The target is a DUF2442 domain-containing protein from Hyphomicrobiales: MTEGLRIASADVVRHGVLQVRWADGTSGLVDLKGIIARGGVFAFLSRETAFAKVSVSADGRGVQWTDPDGDIISIASDALAARLNVVTDLAA

The starting antibody Fv, numbered sequentially along each chain, is: VH: EVQLVQSGAEVKKPGDSLKISCKGSGYTFTDYKIGWVRQKPGKGLEWMGIISPKTSTPRYSPSSLGQVSISVDKSISTAYLQWSSLKASDTAMYYCARLPIGSFGGISYYYFDYWGQGTLVTVSS VL: QSVLTQPPSVSAAPGQKVTISCSGSNSNFGDAVVSWYQQLPETAPKLLIYENNKRPSGIPDRFSGSKSGTSATLGITGLQTGDEADYYCGTENNSDVGYVFGTGTKVTVL

Here is the predicted structure of the unmutated complex.
Amino acid sequence: MTEGLRIASADVVRHGVLQVRWADGTSGLVDLKGIIARGGVFAFLSRETAFAKVSVSADGRGVQWTDPDGDIISIASDALAARLNVVTDLAA
Amino acid sequence: EVQLVQSGAEVKKPGDSLKISCKGSGYTFTDYKIGWVRQKPGKGLEWMGIISPKTSTPRYSPSSLGQVSISVDKSISTAYLQWSSLKASDTAMYYCARLPIGSFGGISYYYFDYWGQGTLVTVSS
Amino acid sequence: QSVLTQPPSVSAAPGQKVTISCSGSNSNFGDAVVSWYQQLPETAPKLLIYENNKRPSGIPDRFSGSKSGTSATLGITGLQTGDEADYYCGTENNSDVGYVFGTGTKVTVL
């Protein structure tokens, strides 16, 4: 895989769902509820207040959270892009 | 080289207390969580819990919660597994293992990369 | 998710290939990231495969991993007597904070 496109912003729409905007102008909703339900490193995001603390990494290559133990837990830009909601294309 | 060295085998009676240890070397101890895994005689591997040396905060499997205590002393790079009152069903091999956070397809996940040699705990009357 | 099922045993002659399956009961197993652990007789487990199909340094390429929607597979080619061991798959537990190991497979070299 080539390096993912840089993320310009990521905003919480609701628990488990981000509005992600990339530097090239691409944007959409990314549903992360399945990843949260997978558990493991992401189990702490079942708490809405923890999910709300998402940030874009300094290099824009992903979104990240700090877990209760101080570790960085992340999802890369191309993994987010692969999970974009494509339903809006049908409406056009 | 990364090593996890565990304390020696233990022979105990029901009701005894016990604290076993796992000393890490060859890496920055506080950079990695430590997990405990048990293996009852003739059985498979069972995850018991993890602890972060950064925060000294343990988390437990449902079967281990309230049954054991997991702790660390980061000044000597050592994790512990402790029982206040052993049962015969606690007879098992106990492993510590280092638990890095990896990335697959750009998504974080846990796995165990280095394991201690094991501590056999035998609890019999 | 809470159980990863493996065959109890597999066997083959030296030089042959064996495969070991690891099946999750959860429909979301397709998103799982699977590692494999080798436990030689009377020794601790060691990491054999991570990221579904990657080998740590020192693991020969006759060990391979793959993953599809409902199962993961460990392959061992060129089977040697030193490969006699128990093999466990493992993944993050998708119902709580933690980890789950497969039921284990004993490999016997005939």

Every structure and every effect on binding described here is predicted by computation rather than measured.

What happens when heavy-chain T57H, G105I and S108F are made together? T57 and G105 only graze target D69 and A79, respectively, while S108 rests against target F42 and I73 and hydrogen-bonds with R38 and the S74 backbone.

The combination is predicted to be harmless but no gain, so the starting design remains the template, the best design so far. F108 keeps the R38 bond and lies against I73 and S74, but the S74 hydrogen bonds and F42 contact disappear, and heavy-chain I101 loses target I73. Gains and losses may cancel.

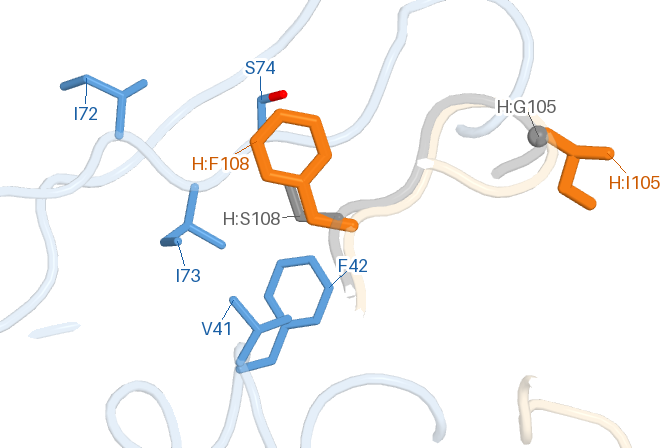
Heavy-chain S108F and G105I are shown with old side chains in gray, new ones in orange, and target residues including F42, I73 and S74 in blue. Only one of the repeated predictions is pictured each time, with dashes for its possible hydrogen bonds; the description keeps to bonds found in a majority of the models.

How does heavy-chain I101P fare? This CDR-H3 isoleucine nestles against target V41, D71 and I73.

It underperforms badly in silico and is dropped. Proline makes no lasting target contact, and heavy-chain Y110 loses target G40. The change probably removes hydrophobic packing and may also distort the loop.

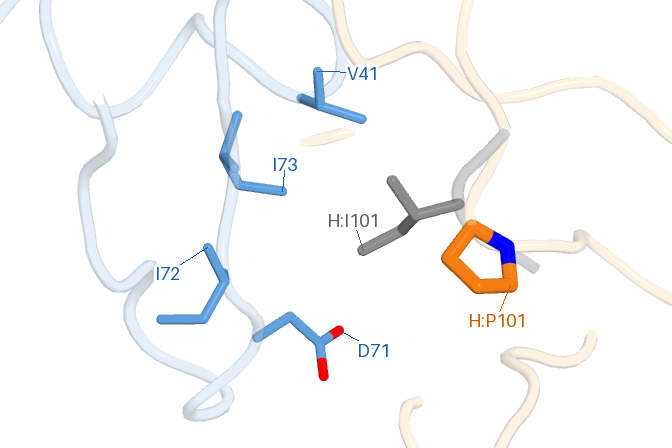
Heavy-chain I101P appears beside target V41, D71 and I73.

What follows from heavy-chain K54R with light-chain N93Y and G98M? K54, in CDR-H2, forms a salt bridge with target D71. In CDR-L3, N93 skims target R38 through G40, and G98 skims G40.

The set is predicted to be helpful and becomes the template. R54 keeps the salt bridge and adds a hydrogen bond to the target D69 backbone, Y93 bonds backbone to backbone with R38, and M98 presses against G40. Any of these additions could contribute, and none can be credited alone.

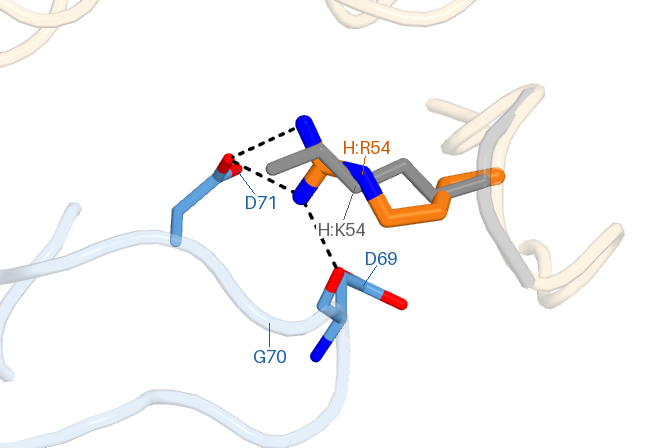
Heavy-chain K54R is drawn with target D69, G70 and D71.

What does heavy-chain K33T do? This CDR-H1 lysine forms salt bridges with target D67, D69 and D71.

The change is predicted to be very harmful, and lysine stays. Threonine only brushes D71, presumably because a short, neutral side chain can neither span the acidic cluster nor balance its charge.

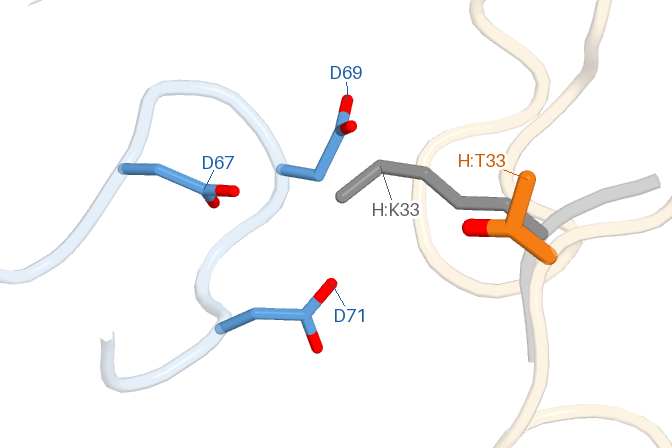
Heavy-chain K33T is shown with target D67, D69 and D71.

How do heavy-chain R54K and G106F work with light-chain S95N? R54 engages target D69 and D71, while G106 and S95 make backbone hydrogen bonds with target A76 and A37, respectively.

This candidate falls far below the template in silico and is discarded. K54 retains only the D71 bridge, F106 keeps its A76 bond, and N95 gives up A37 for faint contact with target R38 and G39. Light-chain M98 also loses target G40, although heavy-chain I107 gains target I75 and light-chain D31 bonds to R38. The lost hydrogen bonds may matter, but the blame cannot be divided.

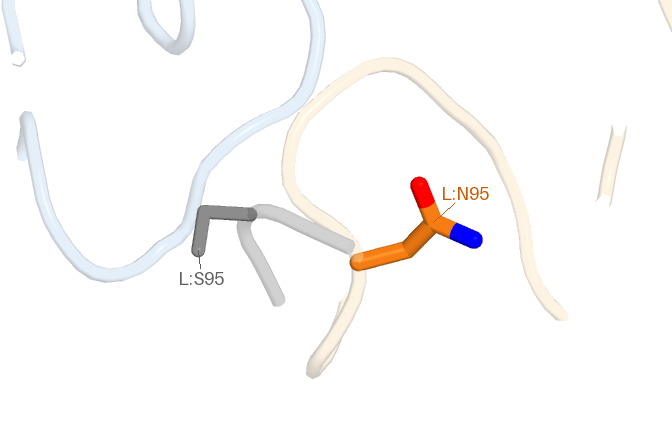
Light-chain S95N is shown with the old binder laid onto the new pose and no target residue near enough to draw.

What about light-chain S95L alone? The serine meets target A37 through a backbone hydrogen bond.

Leucine outperforms serine in silico and joins the template. The hydrogen bond gives way to packing against target A37, A43 and S46. A branched, nonpolar side chain seems to fit this helical surface well enough to repay the loss.

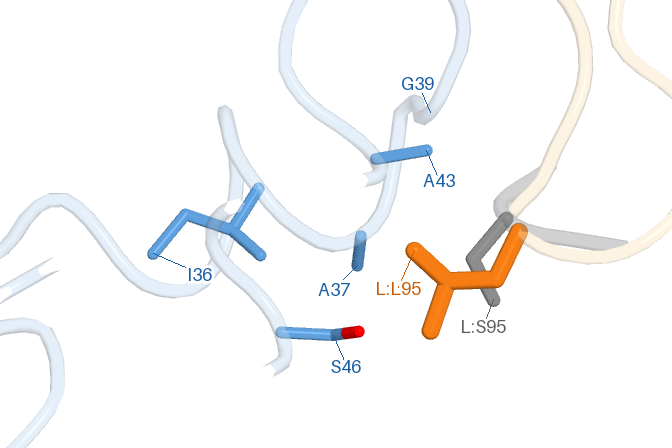
Light-chain S95L appears with target A37, A43 and S46.

How does heavy-chain S52P affect the design? This CDR-H2 serine leans on target D69.

Proline is predicted to be harmful and is not kept. It still touches D69, but heavy-chain T55 loses its hydrogen bond to that residue, suggesting that the rigid ring shifts the loop.

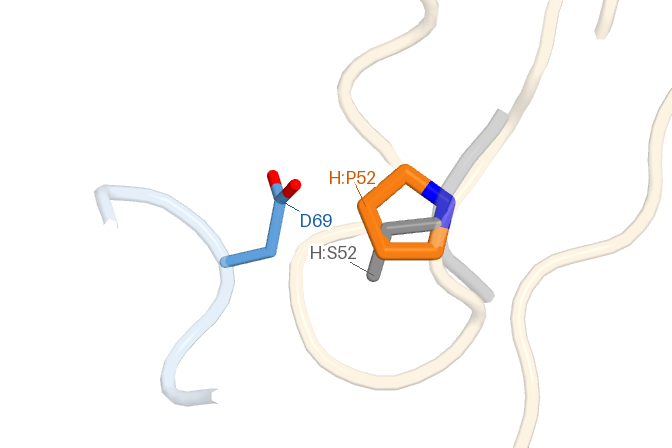
Heavy-chain S52P is drawn next to target D69.

What comes of light-chain L95Y? The leucine lies against target A37, A43 and S46.

The candidate underperforms in silico, leaving the template unchanged. Tyrosine contacts target I36 and A37 but loses A43 and S46. Its large, flat ring may be a poor match for the space leucine fills.

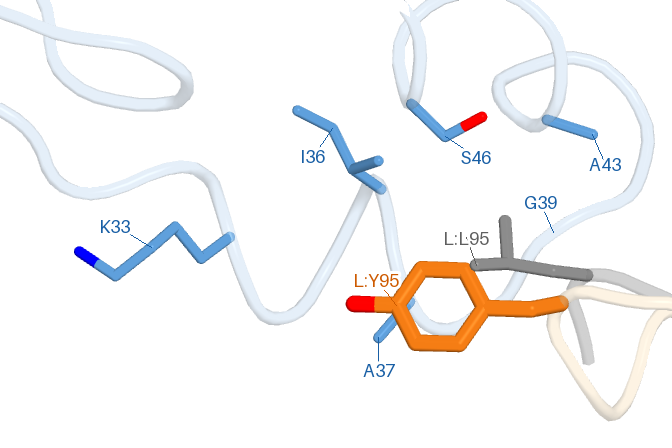
Light-chain L95Y is shown with target I36, A37, A43 and S46.

What is the effect of heavy-chain S108Y? This CDR-H3 serine touches target F42 and I73, bonds to R38, and holds the S74 backbone through both its own backbone and its hydroxyl.

The prediction is that it harms binding, so serine remains. Tyrosine preserves the R38, F42 and I73 contacts and hydrogen-bonds to S74, but no longer to its backbone. Lost pairing with that strand is a plausible cost. Phenylalanine loses it too without a net penalty, though its companion changes may compensate.

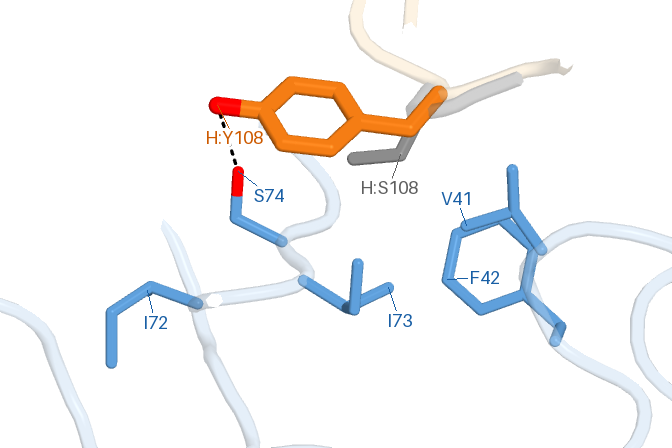
Heavy-chain S108Y appears alongside target F42, I73 and S74.

What happens when heavy-chain I107E is paired with light-chain E92Y? I107 sits against target I35, F42 and A79. E92 forms a salt bridge with target R38, touches G40 and bonds to the V41 backbone.

The pair is predicted to be severely harmful and is set aside. No reliable binding arrangement emerges, so the new contacts are unknown. Placing a charge in a hydrophobic patch and removing the salt-bridge partner of R38 are both possible causes.

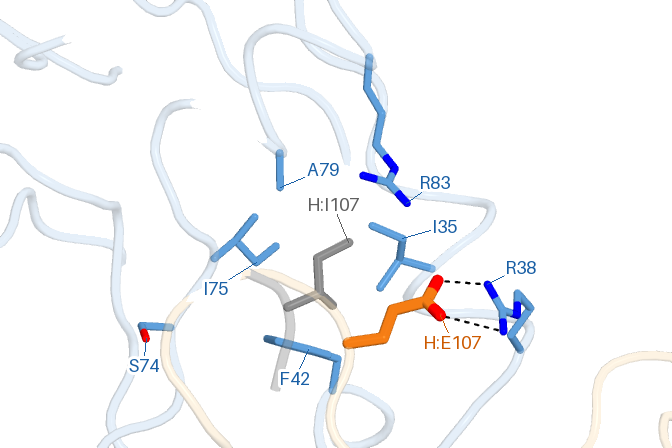
Heavy-chain I107E is drawn with target I35, F42, I75 and A79.

How does heavy-chain Y110L compare with the template? This CDR-H3 tyrosine covers target G40 and V41.

Leucine underperforms in silico and is not adopted. It reaches only V41, and heavy-chain K33 loses its packing against target D69. The broad aromatic ring probably covers this target loop better.

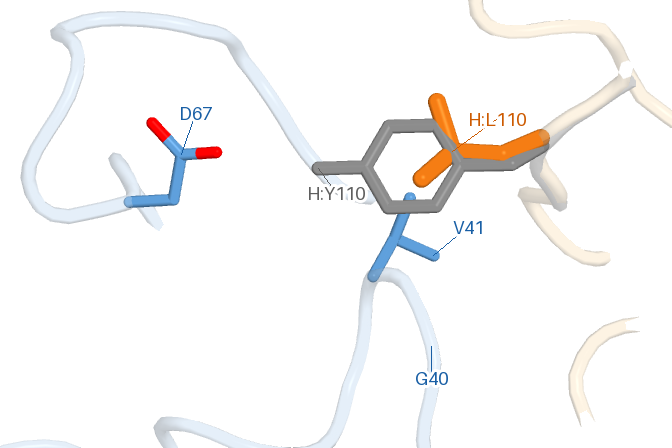
Heavy-chain Y110L is shown near target G40, V41 and D67.

Where does light-chain L95N lead? The template's leucine contacts target A37, A43 and S46.

This change is predicted to be harmful, so leucine is retained. Asparagine keeps only A37. Like serine and tyrosine, it misses A43 and S46, which suggests that reaching them is leucine's advantage.

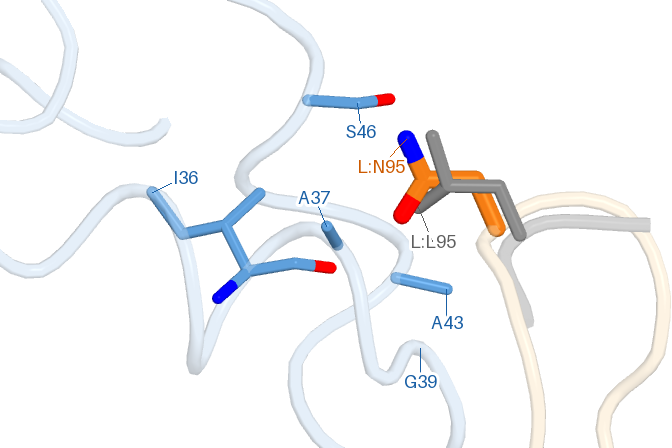
Light-chain L95N appears with target A37, A43 and S46.

What results from heavy-chain I101D, G106I and S108M, all in CDR-H3? On the target, I101 touches V41, D71 and I73, G106 bonds to A76, and S108 engages R38, F42, I73 and S74.

In silico the candidate underperforms by a wide margin, and the template stands. The modelled complex is too uncertain to assign contacts. Aspartate might repel D71, or the larger side chains might disturb backbone pairing, but neither effect is isolated.

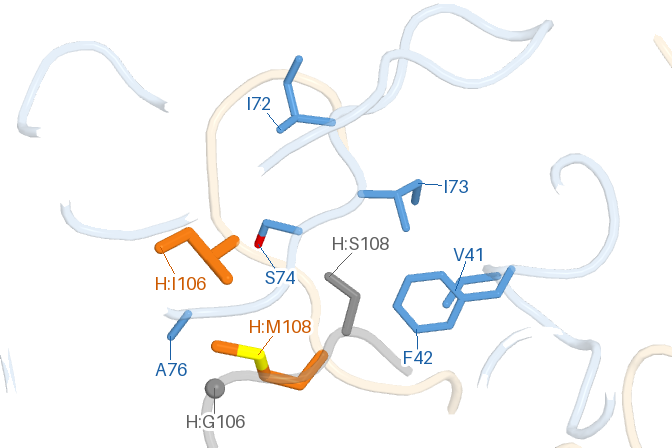
Heavy-chain S108M and G106I are laid onto the template's pose, with target F42, I73, S74 and A76.

How do heavy-chain S108V and Y110N fare with light-chain E92K? S108 pairs with target S74, Y110 covers target G40 and V41, and E92 bridges to target R38.

Together they are predicted to be highly harmful, and none is carried forward. The antibody cannot be placed on the target with confidence. Lysine may repel R38, and the heavy-chain changes remove a hydroxyl bond donor and an aromatic surface, so several causes are possible.

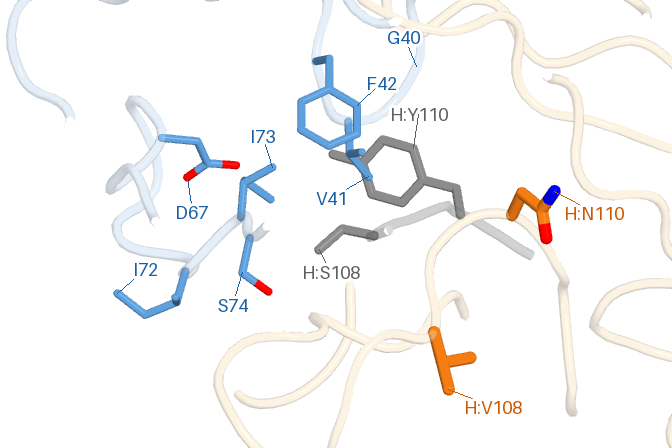
Heavy-chain S108V and Y110N are overlaid on the template's pose, with target G40, V41, F42 and S74.

What do heavy-chain P100A and light-chain A32G bring? P100, in CDR-H3, has no persistent target contact, and A32, in CDR-L1, only grazes target R38.

The pair outperforms the template in silico and is kept. A100 still has no stable contact and G32 still only grazes R38, so their contacts do not explain the gain. Added loop flexibility is one possibility.

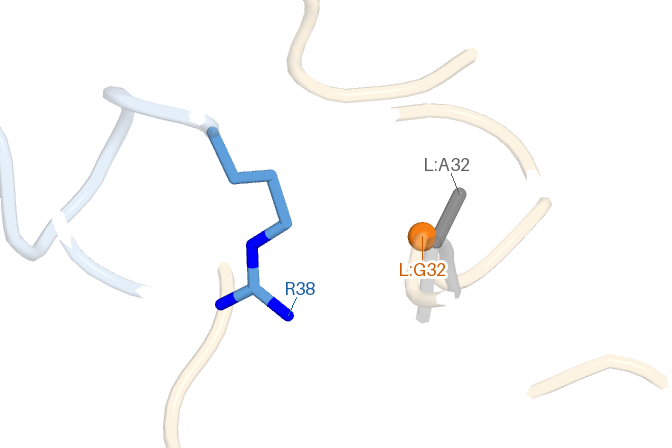
Light-chain A32G is shown with target R38.

The best design carries heavy-chain K54R and P100A with light-chain A32G, N93Y, S95L and G98M. It far outperforms the start in silico and has a confidently modelled interface. Its sequence is: VH: EVQLVQSGAEVKKPGDSLKISCKGSGYTFTDYKIGWVRQKPGKGLEWMGIISPRTSTPRYSPSSLGQVSISVDKSISTAYLQWSSLKASDTAMYYCARLAIGSFGGISYYYFDYWGQGTLVTVSS VL: QSVLTQPPSVSAAPGQKVTISCSGSNSNFGDGVVSWYQQLPETAPKLLIYENNKRPSGIPDRFSGSKSGTSATLGITGLQTGDEADYYCGTEYNLDVMYVFGTGTKVTVL

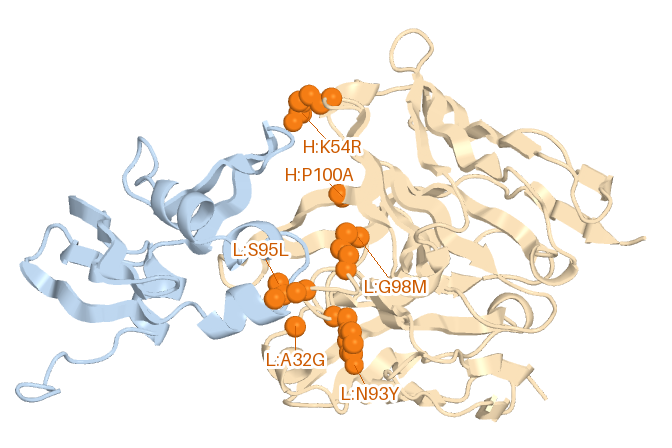
The whole final complex is shown with the target in pale blue, the binder in pale orange, and side chains that differ from the start as orange spheres.

The predictions favor a binder that complements two charged sites. Positive side chains at heavy-chain 33 and 54 face the target's acidic D67, D69 and D71, supported by heavy-chain S52 and T55, while negative light-chain E92 meets target R38. They also favor well-fitted packing: heavy-chain I101 and aromatic Y110 around target V41, hydrophobic heavy-chain I107 against target I35, F42 and A79, and light-chain L95 against target A43 and S46. Small heavy-chain G106 and S108 pair with the target backbone at A76 and S74.

The predictions argue against proline at heavy-chain 52 or 101, trimming heavy-chain K33 or Y110, and tyrosine at heavy-chain 108, and they prefer leucine to serine, asparagine or tyrosine at light-chain 95. Acidic residues at heavy-chain 101 or 107 and replacements for light-chain E92 also look risky, although that evidence comes only from combined changes.